The target is an N-acetyltransferase from Lachnospiraceae.

Target sequence, possibly a single domain of the protein: MNYNLKENIIPALPDLLTLYNDAGWSNYTKDEELLLKAYHHSMYVLTAWSDDKLVGILRIVGDGYTIVYIQDLLVLKDYQHMGIGSALMKKALNKYKEVYQVILMTDDNPTLRAFYEKMGLMLGGAYGCIPFMKFNFT

Starting nanobody, numbered sequentially along the chain: QVQLQESGGGLVQAGGSLRLSCAASGNIDSVIYVGWYRQAPGKEREFVAGIEGSRTEYADSVKGRFTISRDNAKNTVYLQMNSLKPEDTAVYYCAAYSLEEEKFYWGQGTQVTVSS

Folding the sequences together gives this model.
């Protein structure tokens, strides 16, 4: 089973809905207007395609010089055994290897922690940092 | 800036077919996505089908029965509804997303009633 990575393609809303619904991120699919605005205002979108099917995505916001924030990394459940998430992350990290800060937030999950540590990222505490956050979920 | 006009609704017996049309006018060059939504009495509006370029998606409840299509020459999007069920009874709305204006525009809706 093969897949190809494509840069600078913002997927059509139908494809985004399929991917986000598969991940159970219904807050994004309930507000389609916000999802479209977010994607069209994102700095970098990297997509993975199996033939004509969107199977993975990585979305980045930031200035691209001093900070990038990896907002979304999603892979369809049926395709999660193929190294697609690693391929997406490796391509993004190589693209932004000169950027001072590459930051993401993820669930407190040992499997996800191990995945990102394998990619060369560390918990913020290793850099003497703690996050301050506010969630405006409704 | 974008006006949408639905047509093609009506009363049909279960198992029948209808074709809805959504004609777009105004500043339509920036429209990238058109979708069909429906609202039955006492229920929230729900997604039915959507089209952006050659990409389409359907609600599970209509897959295999409904087909969305586009005629760019007429600036019109269609919803072909086959094998209609009483559960499909609703007001059907088309909605178009304008990339430049960063918002959805909605039609007034067209009633579809499926009798058993």
């Amino acid at each position: 089973m093969n897949y190809n990575l494509k840069e600078n393609i913002i997927p059509a809303l139908p494809d985004l809905l399929t991917l986000y619904n598969d991940a159970g991120w219904s807050n994004y699919t309930k507000d389609e207007e916000l999802l479209l605005k977010a994607y069209h205002h994102s700095m970098y979108v990297l997509t993975a395609w199996s033939d004509d099917k969107l199977v993975g995505i990585l979305r980045i916001v930031g200035d691209g010089y001093t900070i990038v924030y990896i907002q979304d990394l999603l892979v369809l459940k049926d395709y999660q055994h193929m190294g697609i998430g690693s391929a997406l992350m490796k391509k993004a990290l190589n693209k932004y290897k000169e950027v001072y800060q590459v930051i993401l937030m993820t669930d407190d999950n040992p499997t996800l922690r191990a995945f990102y540590e394998k990619m060369g990222l560390m918990l913020g505490g290793a850099y003497g940092c703690i996050p301050f956050m506010k969630f405006n979920f409704t | 800036q974008v006006q949408l006009q639905e047509s093609g609704g009506g009363l049909v017996q279960a198992g029948g077919s209808l074709r809805l049309s959504c004609a777009a006018s105004g500043n339509i060059d920036s429209v990238i996505y058109v979708g069909w939504y429906r609202q039955a009495p006492g229920k929230e509006r729900e997604f039915v089908a959507g089209i952006e370029g050659s990409r389409t998606e359907y609600a599970d409840s209509v897959k295999g029965r409904f087909t969305i299509s586009r005629d760019n020459a007429k600036n019109t999007v269609y919803l072909q509804m086959n094998s209609l069920k009483p559960e499909d009874t609703a007001v059907y709305y088309c909605a178009a997303y304008s990339l430049e204006e960063e918002k959805f525009y909605w039609g007034q809706g067209t009633q579809v009633t499926v009798s058993s």

Every structure and binding outcome described here is predicted by computation, and none is measured.

The E102I variant, modelled in complex with the target, is seemingly a much weaker binder than the starting design, which remains the template. Glu102, in the binder's CDR3, lies against the target's Lys37 and His41 and hydrogen-bonds to His41. With isoleucine there, the binder cannot be placed reliably on the target. A branched hydrocarbon offers no hydrogen bond and no negative charge beside the lysine, which probably explains the loss.

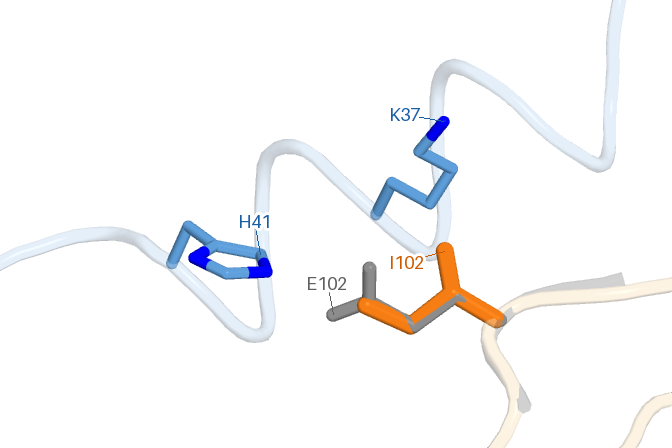
E102I laid onto the template's pose near Lys37 and His41, with the old side chain in gray, the new one in orange and target residues in blue. The close-ups each come from a single predicted structure, whose polar contacts are dashed; the discussion ignores those that don't recur across predictions.

When E52M is introduced into the template, predicted binding is greatly weakened. Glu52, in CDR2, rests on the target's Ala12 and Pro14 and hydrogen-bonds to the backbone of Leu13. The methionine variant has no dependable modelled arrangement. Methionine has a similar reach but is a poor hydrogen-bond partner, so it may leave that backbone group covered and unsatisfied.

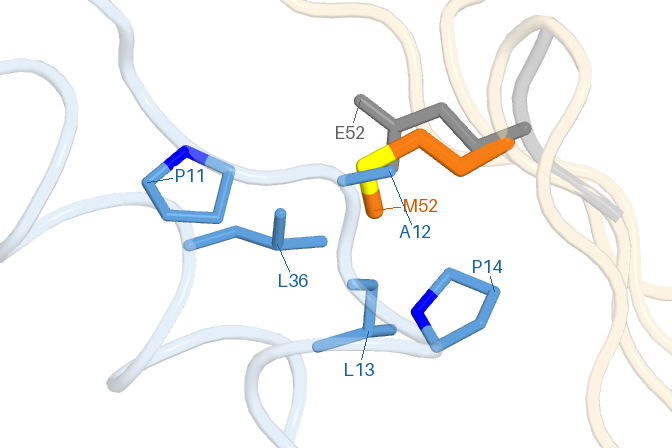
E52M overlaid on the template's pose, with target residues including Ala12, Leu13 and Pro14.

Y97F has the computed outcome of destabilizing the complex. Tyr97, in CDR3, sits against Glu33 and Leu36 on a target helix. Phenylalanine keeps these contacts and also reaches Lys37, so the contacts do not explain the decline. The tyrosine hydroxyl may suit the charged surroundings, although no hydrogen bond from it is seen.

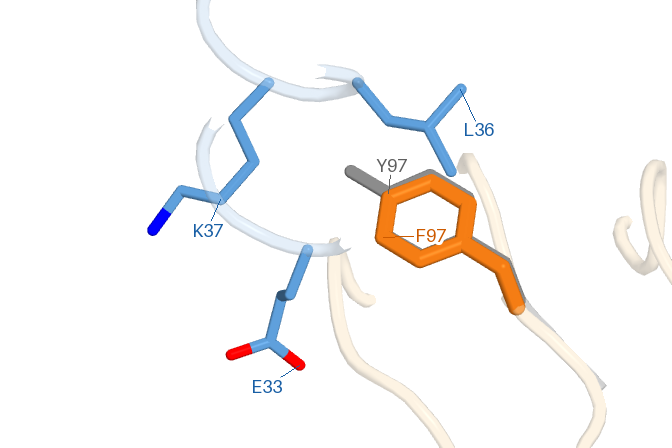
Y97F beside the target's Glu33, Leu36 and Lys37.

L99H seems to diminish predicted affinity sharply. Leu99, also in CDR3, leans on the target's His40, and the histidine variant yields no trustworthy model of the complex. A histidine ring can serve as a surface for nonpolar contact, and this one appears to suit leucine better than a second polar ring.

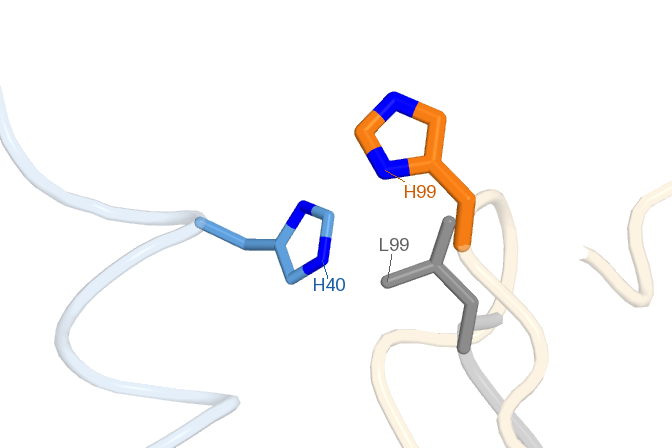
L99H next to the target's His40.

For E57P, predicted binding is far lower. Glu57, in CDR2, touches the target's Pro14 and hydrogen-bonds to Thr18. With proline, the binder's position becomes uncertain. Proline cannot make that bond, but it also restricts the backbone and lacks an amide hydrogen, so the damage could lie in the shape of CDR2 itself.

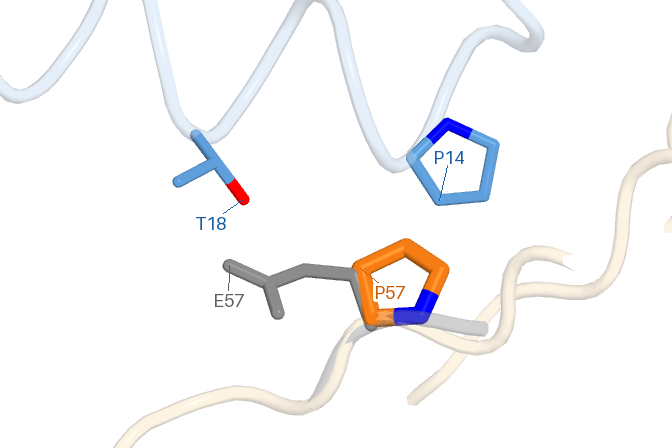
E57P superimposed on the template's pose, near the target's Pro14 and Thr18.

The binder is changed by R55K. What follows is a predicted enhancement of binding, and this variant becomes the template. Arg55, in CDR2, lies on the target's Ala12 and Pro14, forms salt bridges with Asp15 and Asp52, and hydrogen-bonds to the Asp52 backbone. Lysine gives up the salt bridge to Asp52, keeps the rest and settles against Asp15. Its smaller charged tip may fit this acidic spot more comfortably, enough to outweigh the lost ion pair.

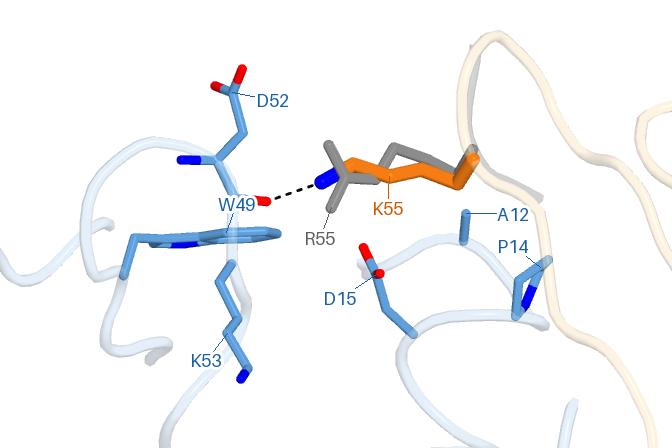
R55K among target residues including Ala12, Pro14, Asp15 and Asp52.

Modelled with the target, the L99N variant appears to be a far weaker binder than the new template. Asparagine replaces the nonpolar contact between Leu99 and the target's His40 with a hydrogen bond to the same residue. An exposed hydrogen bond competes with water and may be worth less than the surface leucine buries. Together with L99H, this suggests that position 99 needs a hydrophobic side chain.

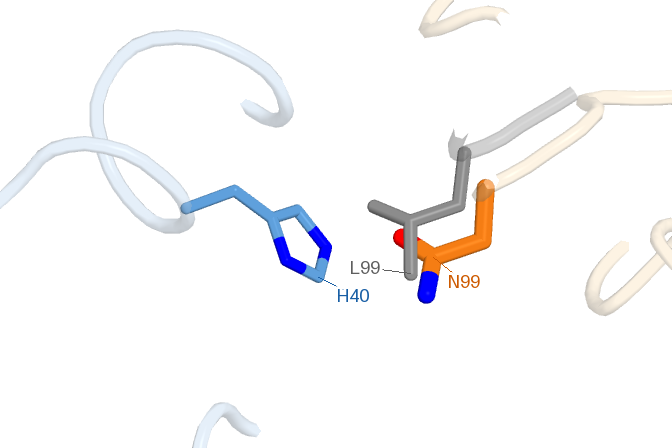
L99N with the target's His40.

When Y97F is introduced again, now alongside Lys55, predicted binding is weakened. As before, phenylalanine retains the tyrosine's contacts with the target's Glu33 and Leu36 and adds Lys37. The agreement between the two backgrounds supports a preference for the hydroxyl, and shows that touching more of the target need not improve a design.

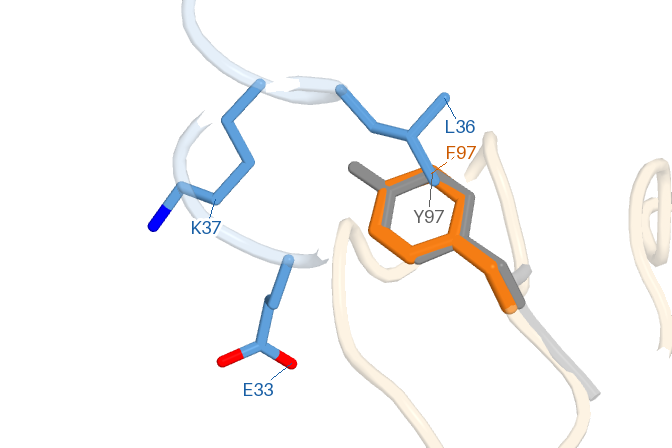
Y97F in the Lys55 background, with the target's Glu33, Leu36 and Lys37.

The predicted outcome of I32N is a strongly destabilized complex. Ile32, in CDR1, only grazes the target's His40 in the template, yet the asparagine variant cannot be positioned with any certainty. So faint a contact does not account for so large an effect. Isoleucine may instead help support the binder's own loops.

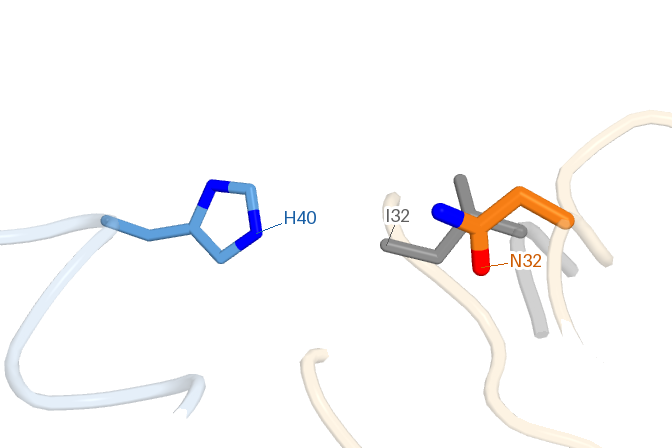
I32N near the target's His40.

Y97V seems to reduce computed affinity severely. The ring of Tyr97 spans the target's Glu33 and Leu36, whereas the valine variant finds no reliable binding arrangement. Valine is probably too short to cover this stretch of helix. Since phenylalanine costs less, the ring appears to be the main requirement, with the hydroxyl adding a further benefit.

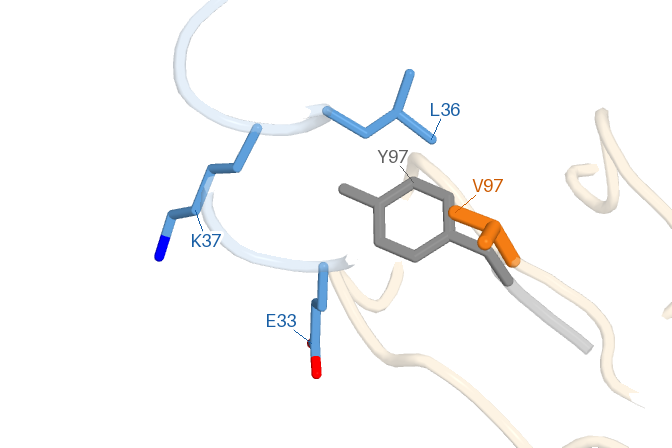
Y97V by the target's Glu33, Leu36 and Lys37.

For F104W, binding to the target is expected to be much lower. Phe104, in CDR3, nestles against the target's Glu32, Glu33 and Leu36, while its backbone hydrogen-bonds to Glu33. No credible complex emerges with tryptophan. The larger ring system may not fit the space, and making room for it could disturb the backbone bond as well.

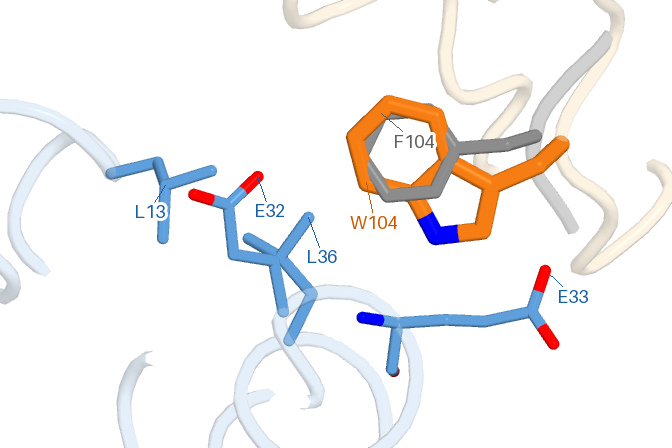
F104W placed on the template's pose, with the target's Leu13, Glu32, Glu33 and Leu36.

The template is changed by E52T, and a large impairment of predicted binding follows. The binder's Glu52 reaches across the target's Ala12 and Pro14 to bond with the Leu13 backbone, but with threonine the placement of the binder is unresolved. Threonine can form hydrogen bonds, yet is probably too short to make this one. Taken with E52M, the result suggests that both length and a polar tip are needed.

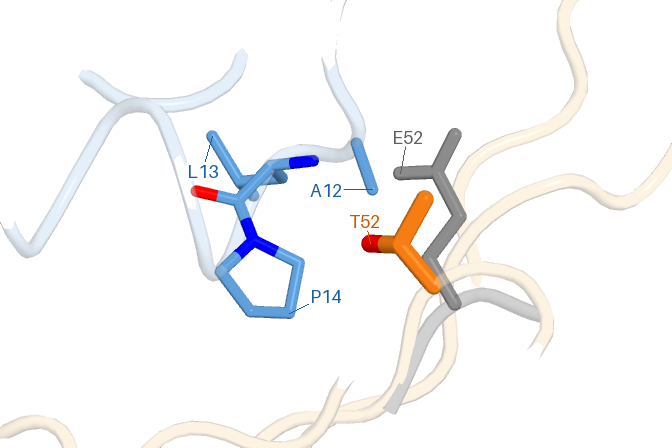
E52T laid over the template's pose, beside the target's Ala12, Leu13 and Pro14.

In the modelled complex, the K55H variant is seemingly a much poorer binder. Lys55 runs along the target's Ala12 and Pro14, pairing its charge with Asp15 and bonding to the Asp52 backbone. The histidine variant has no well-defined position on the target. Histidine is shorter and mostly uncharged at neutral pH, so it probably lacks the reach and charge that lysine and arginine both supply.

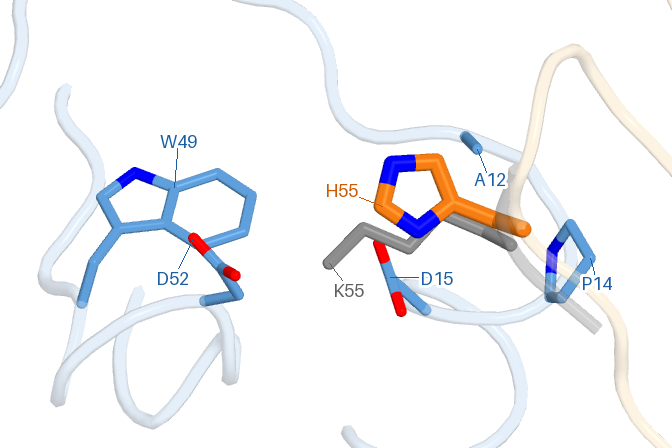
K55H with the target's Ala12, Pro14, Asp15, Trp49 and Asp52.

When E57L is introduced, predicted binding is improved, and the variant becomes the template, carrying Lys55 with it. Leucine keeps the contact that Glu57 makes with the target's Pro14, drops the hydrogen bond to Thr18 and gains a contact with Leu17. The binder's framework residue Phe47 meanwhile loses its own contact with Leu17. Pro14 and Leu17 form a nonpolar patch that plausibly prefers leucine to a carboxylate. The Thr18 bond is evidently dispensable, which points toward backbone effects as the trouble with E57P.

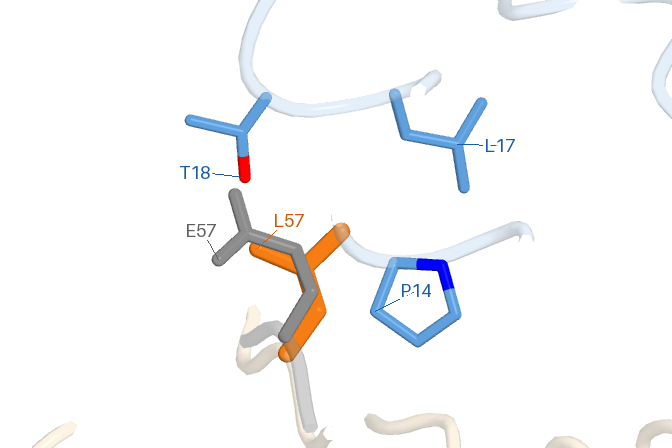
E57L alongside the target's Pro14, Leu17 and Thr18.

E52Q leaves the predicted stability of the complex essentially unchanged, and the template keeps Glu52. In this template the glutamate touches the target's Ala12 and hydrogen-bonds to the Leu13 backbone. Glutamine does both and also contacts Pro14. The negative charge therefore seems unnecessary. What glutamate and glutamine share, and methionine and threonine lack, is a good hydrogen-bonding group at this distance from the backbone.

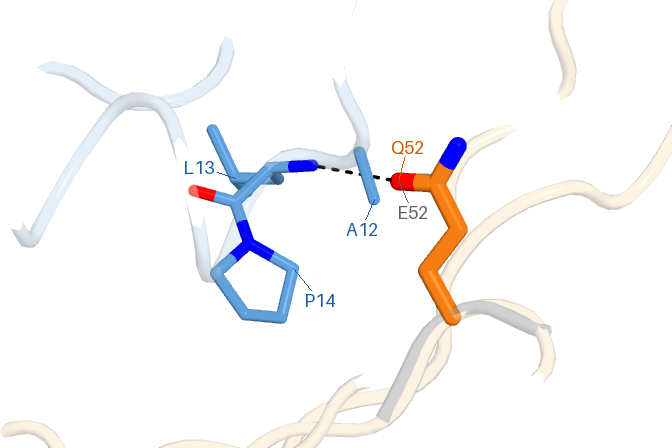
E52Q next to the target's Ala12, Leu13 and Pro14.

F104H seems to lower predicted affinity greatly. Histidine still touches the target's Glu32 and Glu33, but the contact of Phe104 with Leu36 and its backbone hydrogen bond to Glu33 are both gone. A smaller, more polar ring probably fills this site poorly. With tryptophan also disfavored, the site appears selective for a nonpolar ring of about phenylalanine's size.

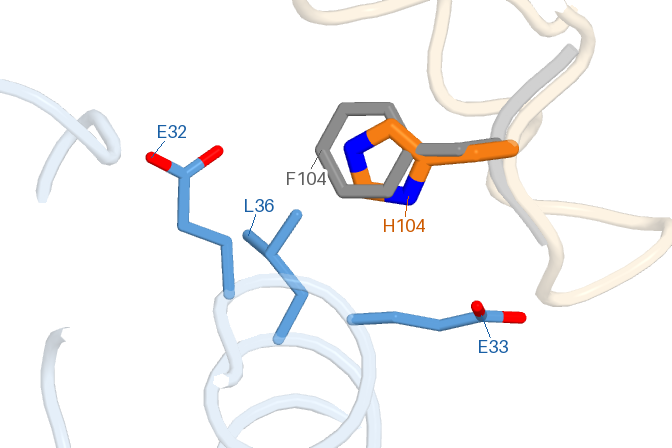
F104H with the target's Glu32, Glu33 and Leu36.

For K103R, computed binding holds steady, and the template keeps Lys103. This CDR3 residue only brushes the target's Glu33, and arginine does the same. The change preserves the positive charge at the edge of the interface and makes no new contact, which is consistent with its lack of effect.

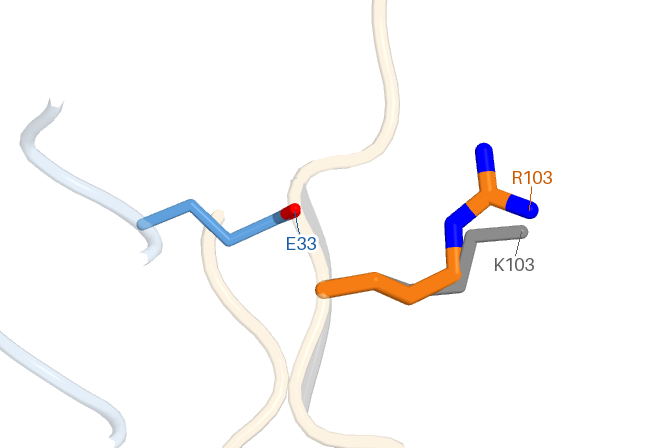
K103R near the target's Glu33.

The best design overall is the starting nanobody with R55K and E57L, both in CDR2. It is predicted to bind far better than the start, and its interface is modelled with confidence.

Final sequence: QVQLQESGGGLVQAGGSLRLSCAASGNIDSVIYVGWYRQAPGKEREFVAGIEGSKTLYADSVKGRFTISRDNAKNTVYLQMNSLKPEDTAVYYCAAYSLEEEKFYWGQGTQVTVSS

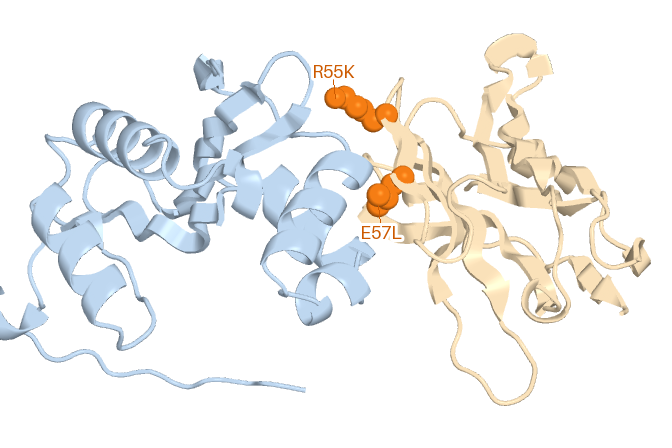
The whole final complex, with the target in pale blue, the binder in pale orange and the side chains changed by R55K and E57L as orange spheres.

The predictions favor a binder that covers two largely helical patches of this target. On the first, running from Ala12 to Leu17 with the target's Asp52 alongside, CDR2 carries the interface. Binder position 52 wants glutamate or glutamine to hydrogen-bond to the Leu13 backbone. Position 55 wants a long, positive side chain facing Asp15, with lysine preferred to arginine. Position 57 does best with leucine against Pro14 and Leu17.

On the second patch, from the target's Glu32 to His41, the predictions favor keeping CDR3 as it starts. That means tyrosine at 97 over Glu33 and Leu36, nonpolar leucine at 99 against His40, glutamate at 102 beside Lys37 and His41, and phenylalanine at 104 against Glu32, Glu33 and Leu36. Position 103 accepts lysine or arginine. The binder's Ile32 is worth keeping despite its marginal contact. Its Tyr33, on the target's Leu13 and Pro14, and its framework Tyr37, hydrogen-bonded to Glu32, also belong to the interface but are untested.

The changes to avoid, going by the models, are polar replacements at 32 and 99, methionine or threonine at 52, histidine at 55, proline at 57, loss of the ring or hydroxyl at 97, isoleucine at 102, and a bulkier or more polar ring at 104. Across the site, a side chain's size and character appear to matter more than simply adding a contact or a hydrogen bond.